# Helical minibinder changes against an Alosa alosa immunoglobulin domain-containing protein

Target sequence: MFLVLFLMSFGTFHVHSVLSKPEQVTAYEGDTVTLHSRGNTTWTLSRIQWAIFQNDTLIATYQTGDLETDLIWSYKGRLTLNTTTGDLQIKNVTRKDNKSYSVLLMDNNNDQYNHDIQLNVRGETGPRS

Starting binder sequence: VSEAIEAALAALRRARRRLEARYDRALRGHDGDGDADEIRRLRREINRLRFEIHELVLKRRRQ

This is the structural model for those sequences.
């Protein structure tokens, strides 16, 4: 495990760190995939923020009766956010969804939690079609 | 007004990158329990900055 040394160089750490730390989720093109927040199930969530980790691109947010899932056009119509669990469902995934996702949760007591997920979308029909 | 939001975003992102660099170094040099406490503290501080950044991004979008 030599991953930490490369994180500082040129993003080669990204590949190794993602494999060793973030949860890995595999899906196939056309699938509906659920990204689990892994938050404390006893929390009453007051805020949920899902973003693409690399550039802080927000794709789904919830705060106090304000649910937004159409923030980014490439995800428009494909996202469902469970505001009780913080889980994010992505419908009809493609290889363009192969990204590192991050969720930030806040409960009613301003306690915070984060979880990172690498989504790996494989295309059975891509190289062979 | 939007210039103030962009300046704040740039400052917050710089601060987050500095904390992320400290976090990565703490992970590399971690040998004892003291480093574990620092790692947890840094992660919490990074997440606080991420919430602030995300709030400004949403505020910018509403303009």
């Amino acid at each position: 495990m030599f991953l930490v040394l490369f994180l500082m160089s040129f993003g080669t750490f990204h590949v190794h760190s993602v494999l060793s730390k973030p949860e890995q989720v595999t899906a196939y093109e056309g699938d509906t995939v659920t990204l689990h927040s892994r938050g404390n199930t006893t929390w009453t969530l007051s805020r949920i923020q899902w973003a693409i980790f690399q550039n802080d691109t927000l794709i789904a947010t919830y705060q106090t009766g304000d649910l937004e899932t159409d923030l980014i056009w490439s995800y428009k119509g494909r996202l469902t956010l469970n505001t009780t669990t913080g889980d994010l469902q992505i419908k009809n995934v493609t290889r363009k969804d192969n990204k590192s996702y991050s969720v930030l949760l806040m409960d009613n007591n301003n306690d915070q939690y984060n979880h990172d997920i690498q989504l790996n979308v494989r295309g059975e029909t891509g190289p062979r079609s | 007004v939007s210039e103030a939001i962009e300046a704040a975003l740039a400052a917050l992102r710089r601060a987050r990158r500095r904390l992320e660099a400290r976090y990565d170094r703490a992970l590399r040099g971690h040998d004892g329990d003291g480093d574990a406490d620092e790692i947890r503290r840094l992660r919490r501080e990074i997440n606080r900055l991420r919430f602030e950044i995300h709030e400004l991004v949403l505020k910018r979008r509403r303009q």

The target is an immunoglobulin domain-containing protein from Alosa alosa, possibly just one domain of it. The site lies mainly on strands, where target Leu58, Leu104 and Met106 mix with polar Arg47, Gln49, Asp56, Gln112 and Asn114. The 63-residue binder lays its second helix across this surface, while Arg13 and Arg16 on its first helix form salt bridges with target Asp56.

Nothing here is measured: every structure and outcome comes from a prediction model. Each candidate is compared with the baseline, the best design so far.

## E55M

Problem: What happens when binder Glu55, on helix 2, becomes methionine?

Solution: E55M is predicted to weaken binding. Glu55 forms a salt bridge with target Arg47 and a hydrogen bond with target Gln49. Uncharged methionine is a poor substitute for either, which may be why the model cannot place this candidate reliably. The baseline stands.

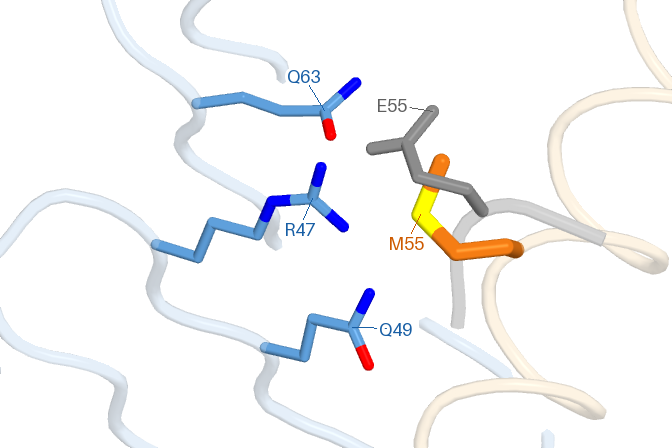
E55M beside target Arg47, Gln49 and Gln63, with the old side chain gray, the new one orange and target residues blue. The close-ups each come from a single predicted structure, whose polar contacts are dashed; the text follows the consensus of the predictions, so the two can differ.

## R48H+E55P

Problem: How does helix 2 fare with histidine at 48 and proline at 55?

Solution: Predicted affinity falls sharply, and the pair is dropped. Binder Arg48 only grazes target Gln112, but replacing Glu55 again removes the partner of target Arg47 and Gln49. Proline also tends to break helices. No dependable pose emerges, and although proline is the likelier cause, neither change is tested alone.

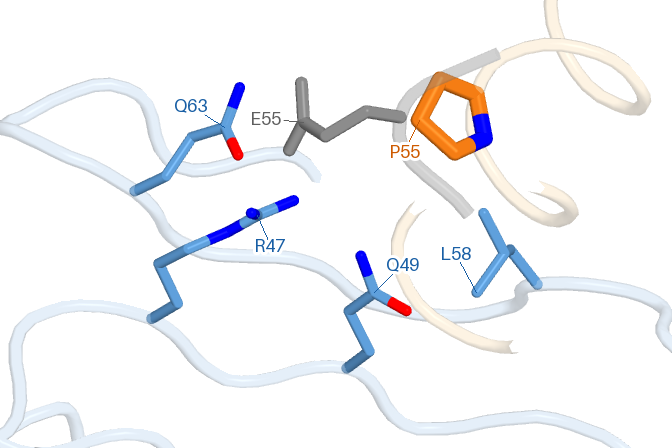
E55P with target Arg47, Gln49, Leu58 and Gln63.

## N47L

Problem: What does leucine do in place of binder Asn47 on helix 2?

Solution: Predicted binding is improved, and N47L enters the baseline. Asn47 lies against target Leu104 and hydrogen-bonds to Asn114. Leucine gives up that bond but rests against target Leu104, Gln112, Tyr113 and Asn114, suggesting that broad nonpolar contact suits this spot.

The binder also shifts. Its Arg43 now hydrogen-bonds to target Asn114, its His54 meets target Leu104, and its Arg62 pairs with target Glu68.

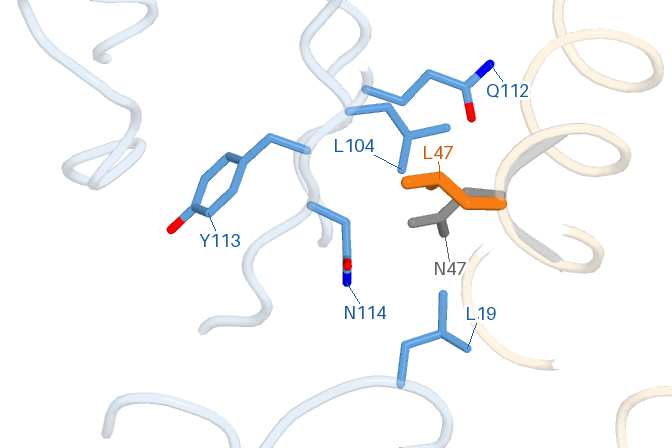
N47L among target Leu19, Leu104, Gln112, Tyr113 and Asn114.

## R43H

Problem: What follows if binder Arg43, on helix 2, becomes histidine?

Solution: The candidate is far less likely to bind, by the model, and is set aside. Arg43 touches target Leu19 and hydrogen-bonds to its backbone and to target Asn114. Histidine is shorter and mostly neutral, so it probably cannot span these partners. The resulting pose is uncertain.

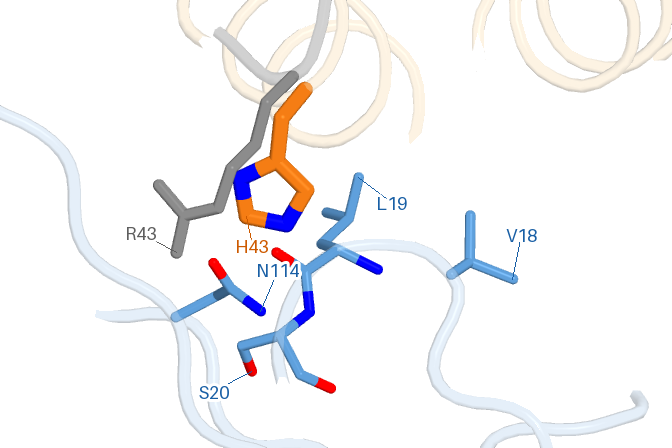
R43H, laid onto the baseline pose, with target Val18, Leu19, Ser20 and Asn114.

## R50E

Problem: What is the effect of reversing the charge at binder position 50 on helix 2?

Solution: The predicted effect of R50E is strongly negative, so Arg50 stays. Its long side chain lies against target Leu19 and Phe53. Glutamate offers less reach and the opposite charge, and either could explain why the model finds no convincing placement.

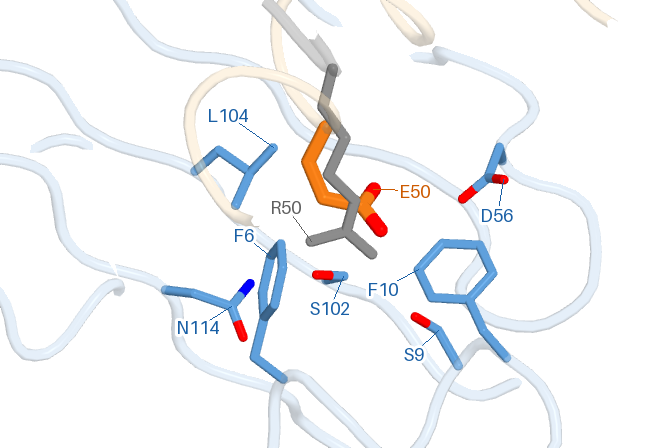
R50E with target residues including Phe10, Asp56, Ser102, Leu104 and Asn114.

## E20M

Problem: How does methionine compare with binder Glu20 on helix 1?

Solution: E20M is predicted to weaken binding greatly and is discarded. Glu20 has no consistent target contact in this baseline, yet the candidate has no trustworthy pose. The contacts do not explain the loss.

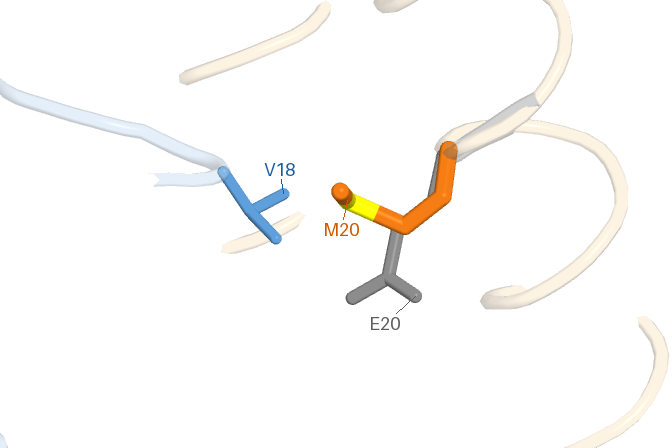
E20M, laid onto the baseline pose, near target Val18.

## R43E+R50K

Problem: What happens with glutamate at 43 and lysine at 50, both on helix 2?

Solution: Predicted binding is reduced, and the baseline holds. Binder Glu43 keeps none of arginine's hold on target Leu19 and Asn114. Binder Lys50 leaves target Leu19 and Phe53 and only brushes Gln49, Leu104 and Asn114. Both positions lose contact, so either could be responsible.

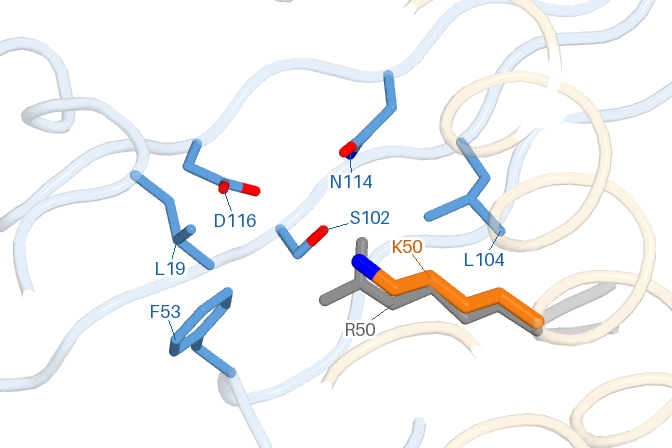
R50K, from the paired change, with target Leu19, Phe53, Ser102, Leu104, Asn114 and Asp116.

## R50K

Problem: What does lysine at binder position 50 do by itself?

Solution: Predicted affinity falls, and R50K is not kept. Lys50 rests on target Leu104 instead of Leu19 and Phe53. Binder Arg43 loses its bond to target Asn114, and binder Arg62 its salt bridge with target Glu68.

Since lysine preserves the charge, arginine's flat, hydrogen-bonding tip probably matters too. This change alone is enough for a predicted loss, leaving the role of R43E unclear.

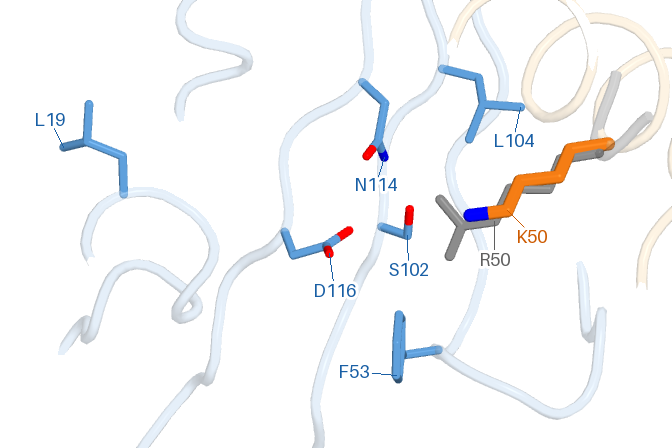
R50K alone, with target Leu19, Phe53, Ser102, Leu104, Asn114 and Asp116.

## R61Q

Problem: How does the design respond when binder Arg61, near the end of helix 2, becomes glutamine?

Solution: R61Q is predicted to strengthen binding and joins N47L in the baseline. Arg61 touches target Leu71 and hydrogen-bonds to its backbone. The shorter, neutral glutamine makes the same kinds of contact with target Leu58 instead.

Elsewhere, binder Arg13 bonds to the backbone of target Asn55, binder Arg50 pairs with target Asp116, and binder Ile53 meets target Asp56. Binder Arg62 loses its salt bridges with target Asp66 and Glu68. The gain may come from better seating along the helices, outweighing those links at the tip.

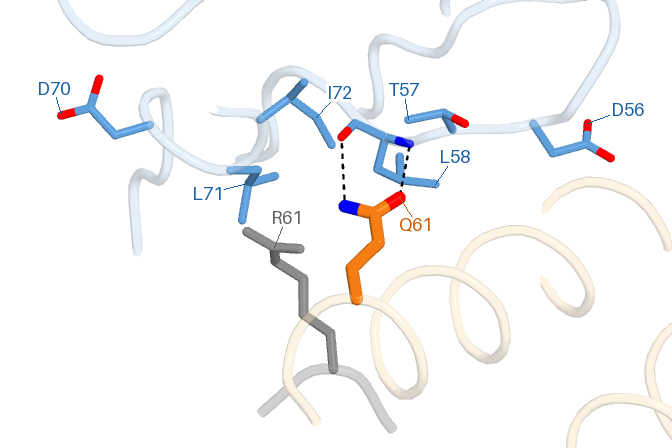
R61Q with target Asp56, Thr57, Leu58, Asp70, Leu71 and Ile72.

## V57H

Problem: What does histidine do in place of binder Val57 on helix 2?

Solution: Predicted binding is sharply reduced, so valine remains. Val57 sits against target Asp56 and Leu58, whereas histidine keeps only Asp56. Binder His54 gains a hydrogen bond to target Asp56, but binder Arg13 loses its bond to target Asn55. A larger, polar ring seems to fit poorly beside the target's leucine.

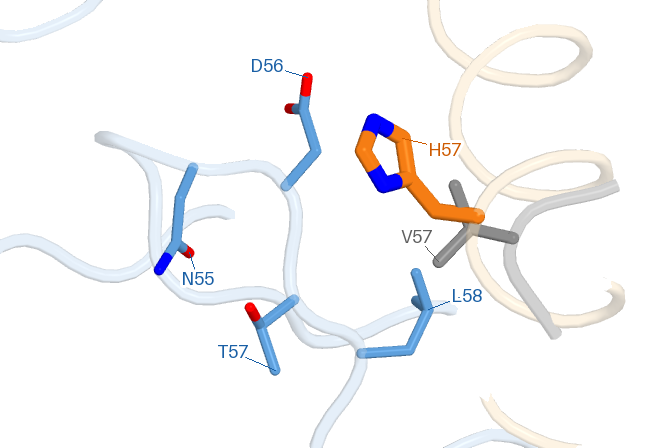
V57H with target Asn55, Asp56, Thr57 and Leu58.

## I5L+R48D

Problem: What comes of leucine at 5 on helix 1 together with aspartate at 48 on helix 2?

Solution: The predicted effect is positive, and both changes pass into the baseline. Neither isoleucine nor leucine at binder position 5 has a lasting target contact. At 48, arginine's glancing touch on target Gln112 becomes a hydrogen bond from aspartate, a good acceptor for an amide. Binder Glu20 also gains a hydrogen bond to target His14. R48D has the more visible role, but no candidate separates it from I5L.

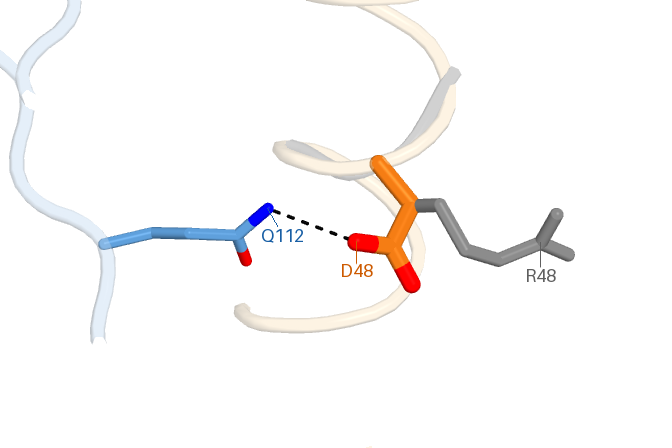
R48D with target Gln112.

## R43Q

Problem: How does glutamine serve at binder position 43?

Solution: The model makes this candidate less likely to bind, and Arg43 is retained. In this baseline the arginine only skims target Gln112, Tyr113 and Asn114. Glutamine has no regular contact, and the binder shifts. Binder Arg16, Glu20 and Leu27 lose their respective links to target Asp56, His14 and Leu19. Arginine's length or charge may help set the pose, though its own faint contacts explain little.

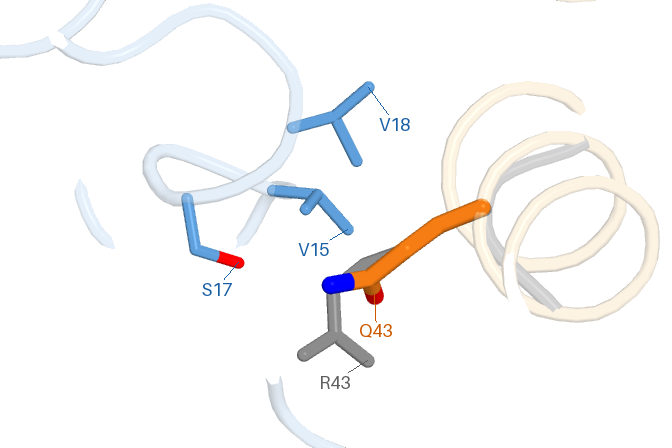
R43Q, with the old binder laid onto the new pose, near target Val15, Ser17 and Val18.

## R17F+E20R

Problem: What happens when helix 1 carries phenylalanine at 17 and arginine at 20?

Solution: Predicted affinity drops steeply, and neither change is kept. Binder Arg17 rests on target Thr12, and binder Glu20 bonds to target His14. Neither replacement finds a stable partner. The pose moves, and binder His54 leaves target Ala51. Losing hold of this target loop may be the cause, but the two changes cannot be disentangled.

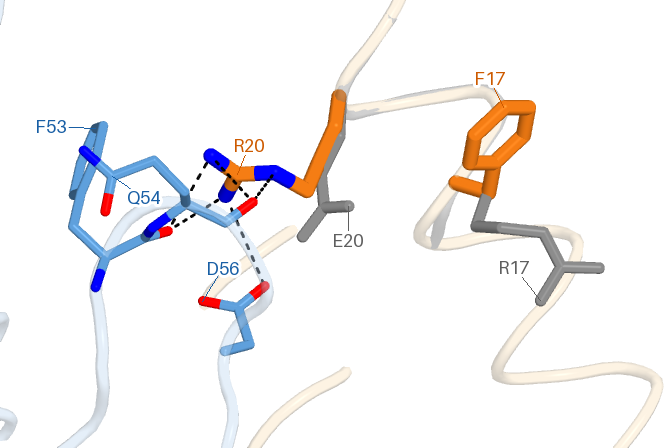
R17F+E20R, with the old binder laid onto the new pose, near target Phe53, Gln54 and Asp56.

## R17F+I53V

Problem: How does phenylalanine at 17 fare alongside valine at 53 on helix 2?

Solution: The pair is predicted to weaken binding severely, leaving the baseline as it is. Binder Arg17 touches target Thr12 and binder Ile53 touches target Asp56, but with the replacements the model cannot settle on a pose. R17F is common to both of these pairs, making it a suspect without isolating it. Valine, smaller and less suited to helices than isoleucine, could also contribute.

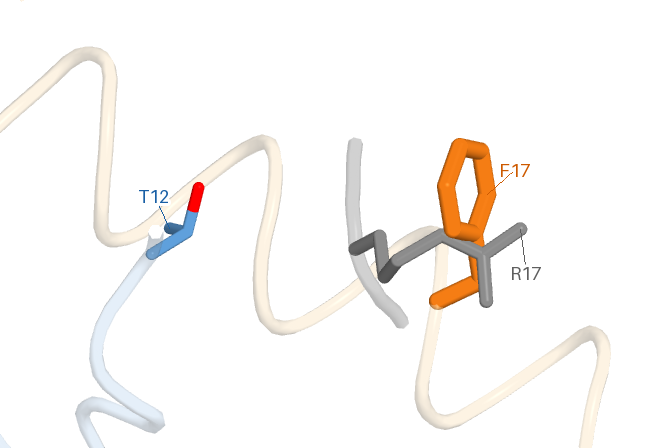
R17F with target Thr12.

## F51N

Problem: What follows when binder Phe51, on helix 2, becomes asparagine?

Solution: The predicted effect is large and negative, so Phe51 stays. Its ring lies across target Arg47, Gln49, Leu104, Leu105, Met106 and Gln112. Asparagine hydrogen-bonds to target Arg47 and Gln49 but keeps only the packing with Met106. Binder Glu20, Leu27 and Arg50 also lose contact with target His14, Leu19 and Leu104, respectively. New hydrogen bonds apparently cannot replace a broad hydrophobic surface here.

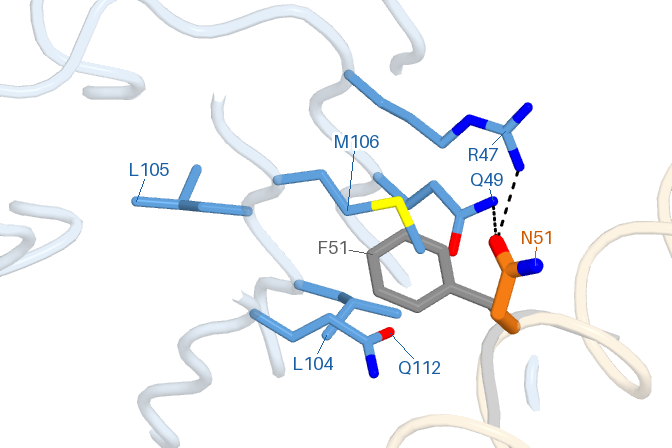
F51N among target Arg47, Gln49, Leu104, Leu105, Met106 and Gln112.

## E20T

Problem: What does threonine do in place of binder Glu20?

Solution: Predicted binding is reduced, and E20T is left out. The shorter side chain loses the hydrogen bond to target His14, and binder Leu27 parts from target Leu19. That bond may not be the whole reason, since E20M fares badly against a baseline that lacks it. Glutamate's charge may also support the arginine-rich helix.

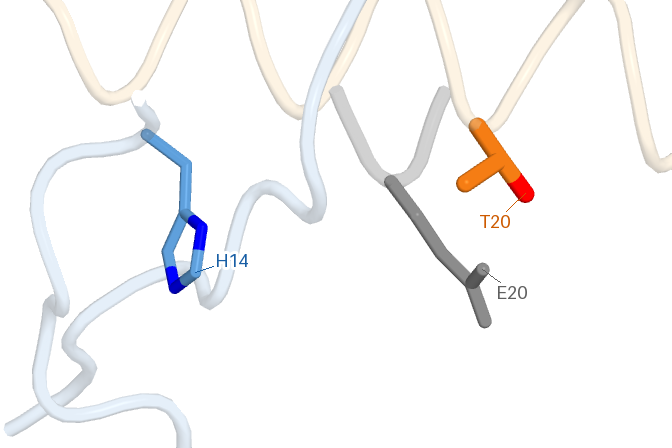
E20T with target His14.

## The resulting design

The best design carries I5L+N47L+R48D+R61Q. Its predicted binding is far better than the starting binder's, and the model is confident of its interface.

Final binder sequence: VSEALEAALAALRRARRRLEARYDRALRGHDGDGDADEIRRLRREILDLRFEIHELVLKRQRQ

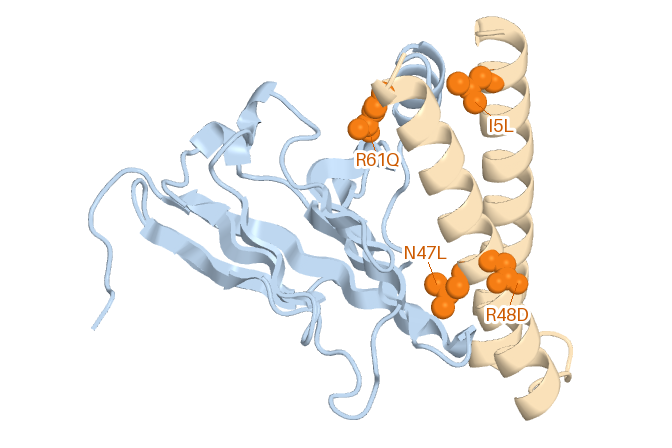
The whole final complex, with the target pale blue, the binder pale orange and side chains that differ from the start shown as orange spheres.

## What this target wants from a binder

The predictions favor a hydrophobic center on helix 2: an aromatic Phe51 over target Leu104 to Met106, Leu47 along target Gln112 to Asn114, and a compact Val57 beside target Leu58. Binder His54 also packs centrally, though it is never varied.

Around that center, they favor matched polar partners. Binder Glu55 meets target Arg47 and Gln49, binder Arg50 meets target Ser102 and Asp116, and binder Gln61 bonds to the backbone of target Leu58. Binder Asp48 suits target Gln112, although it is tested only with I5L. On helix 1, the untested Arg13 and Arg16 pair with target Asp56, while Arg17 and Glu20 reach target Thr12 and His14.

The predictions disfavor a small polar residue at binder position 51, histidine at 57, losing the acid at 55, and even lysine in place of Arg50. They also favor keeping Arg43 and Glu20, whose replacements lower predicted binding even when the original side chain has little contact with the target.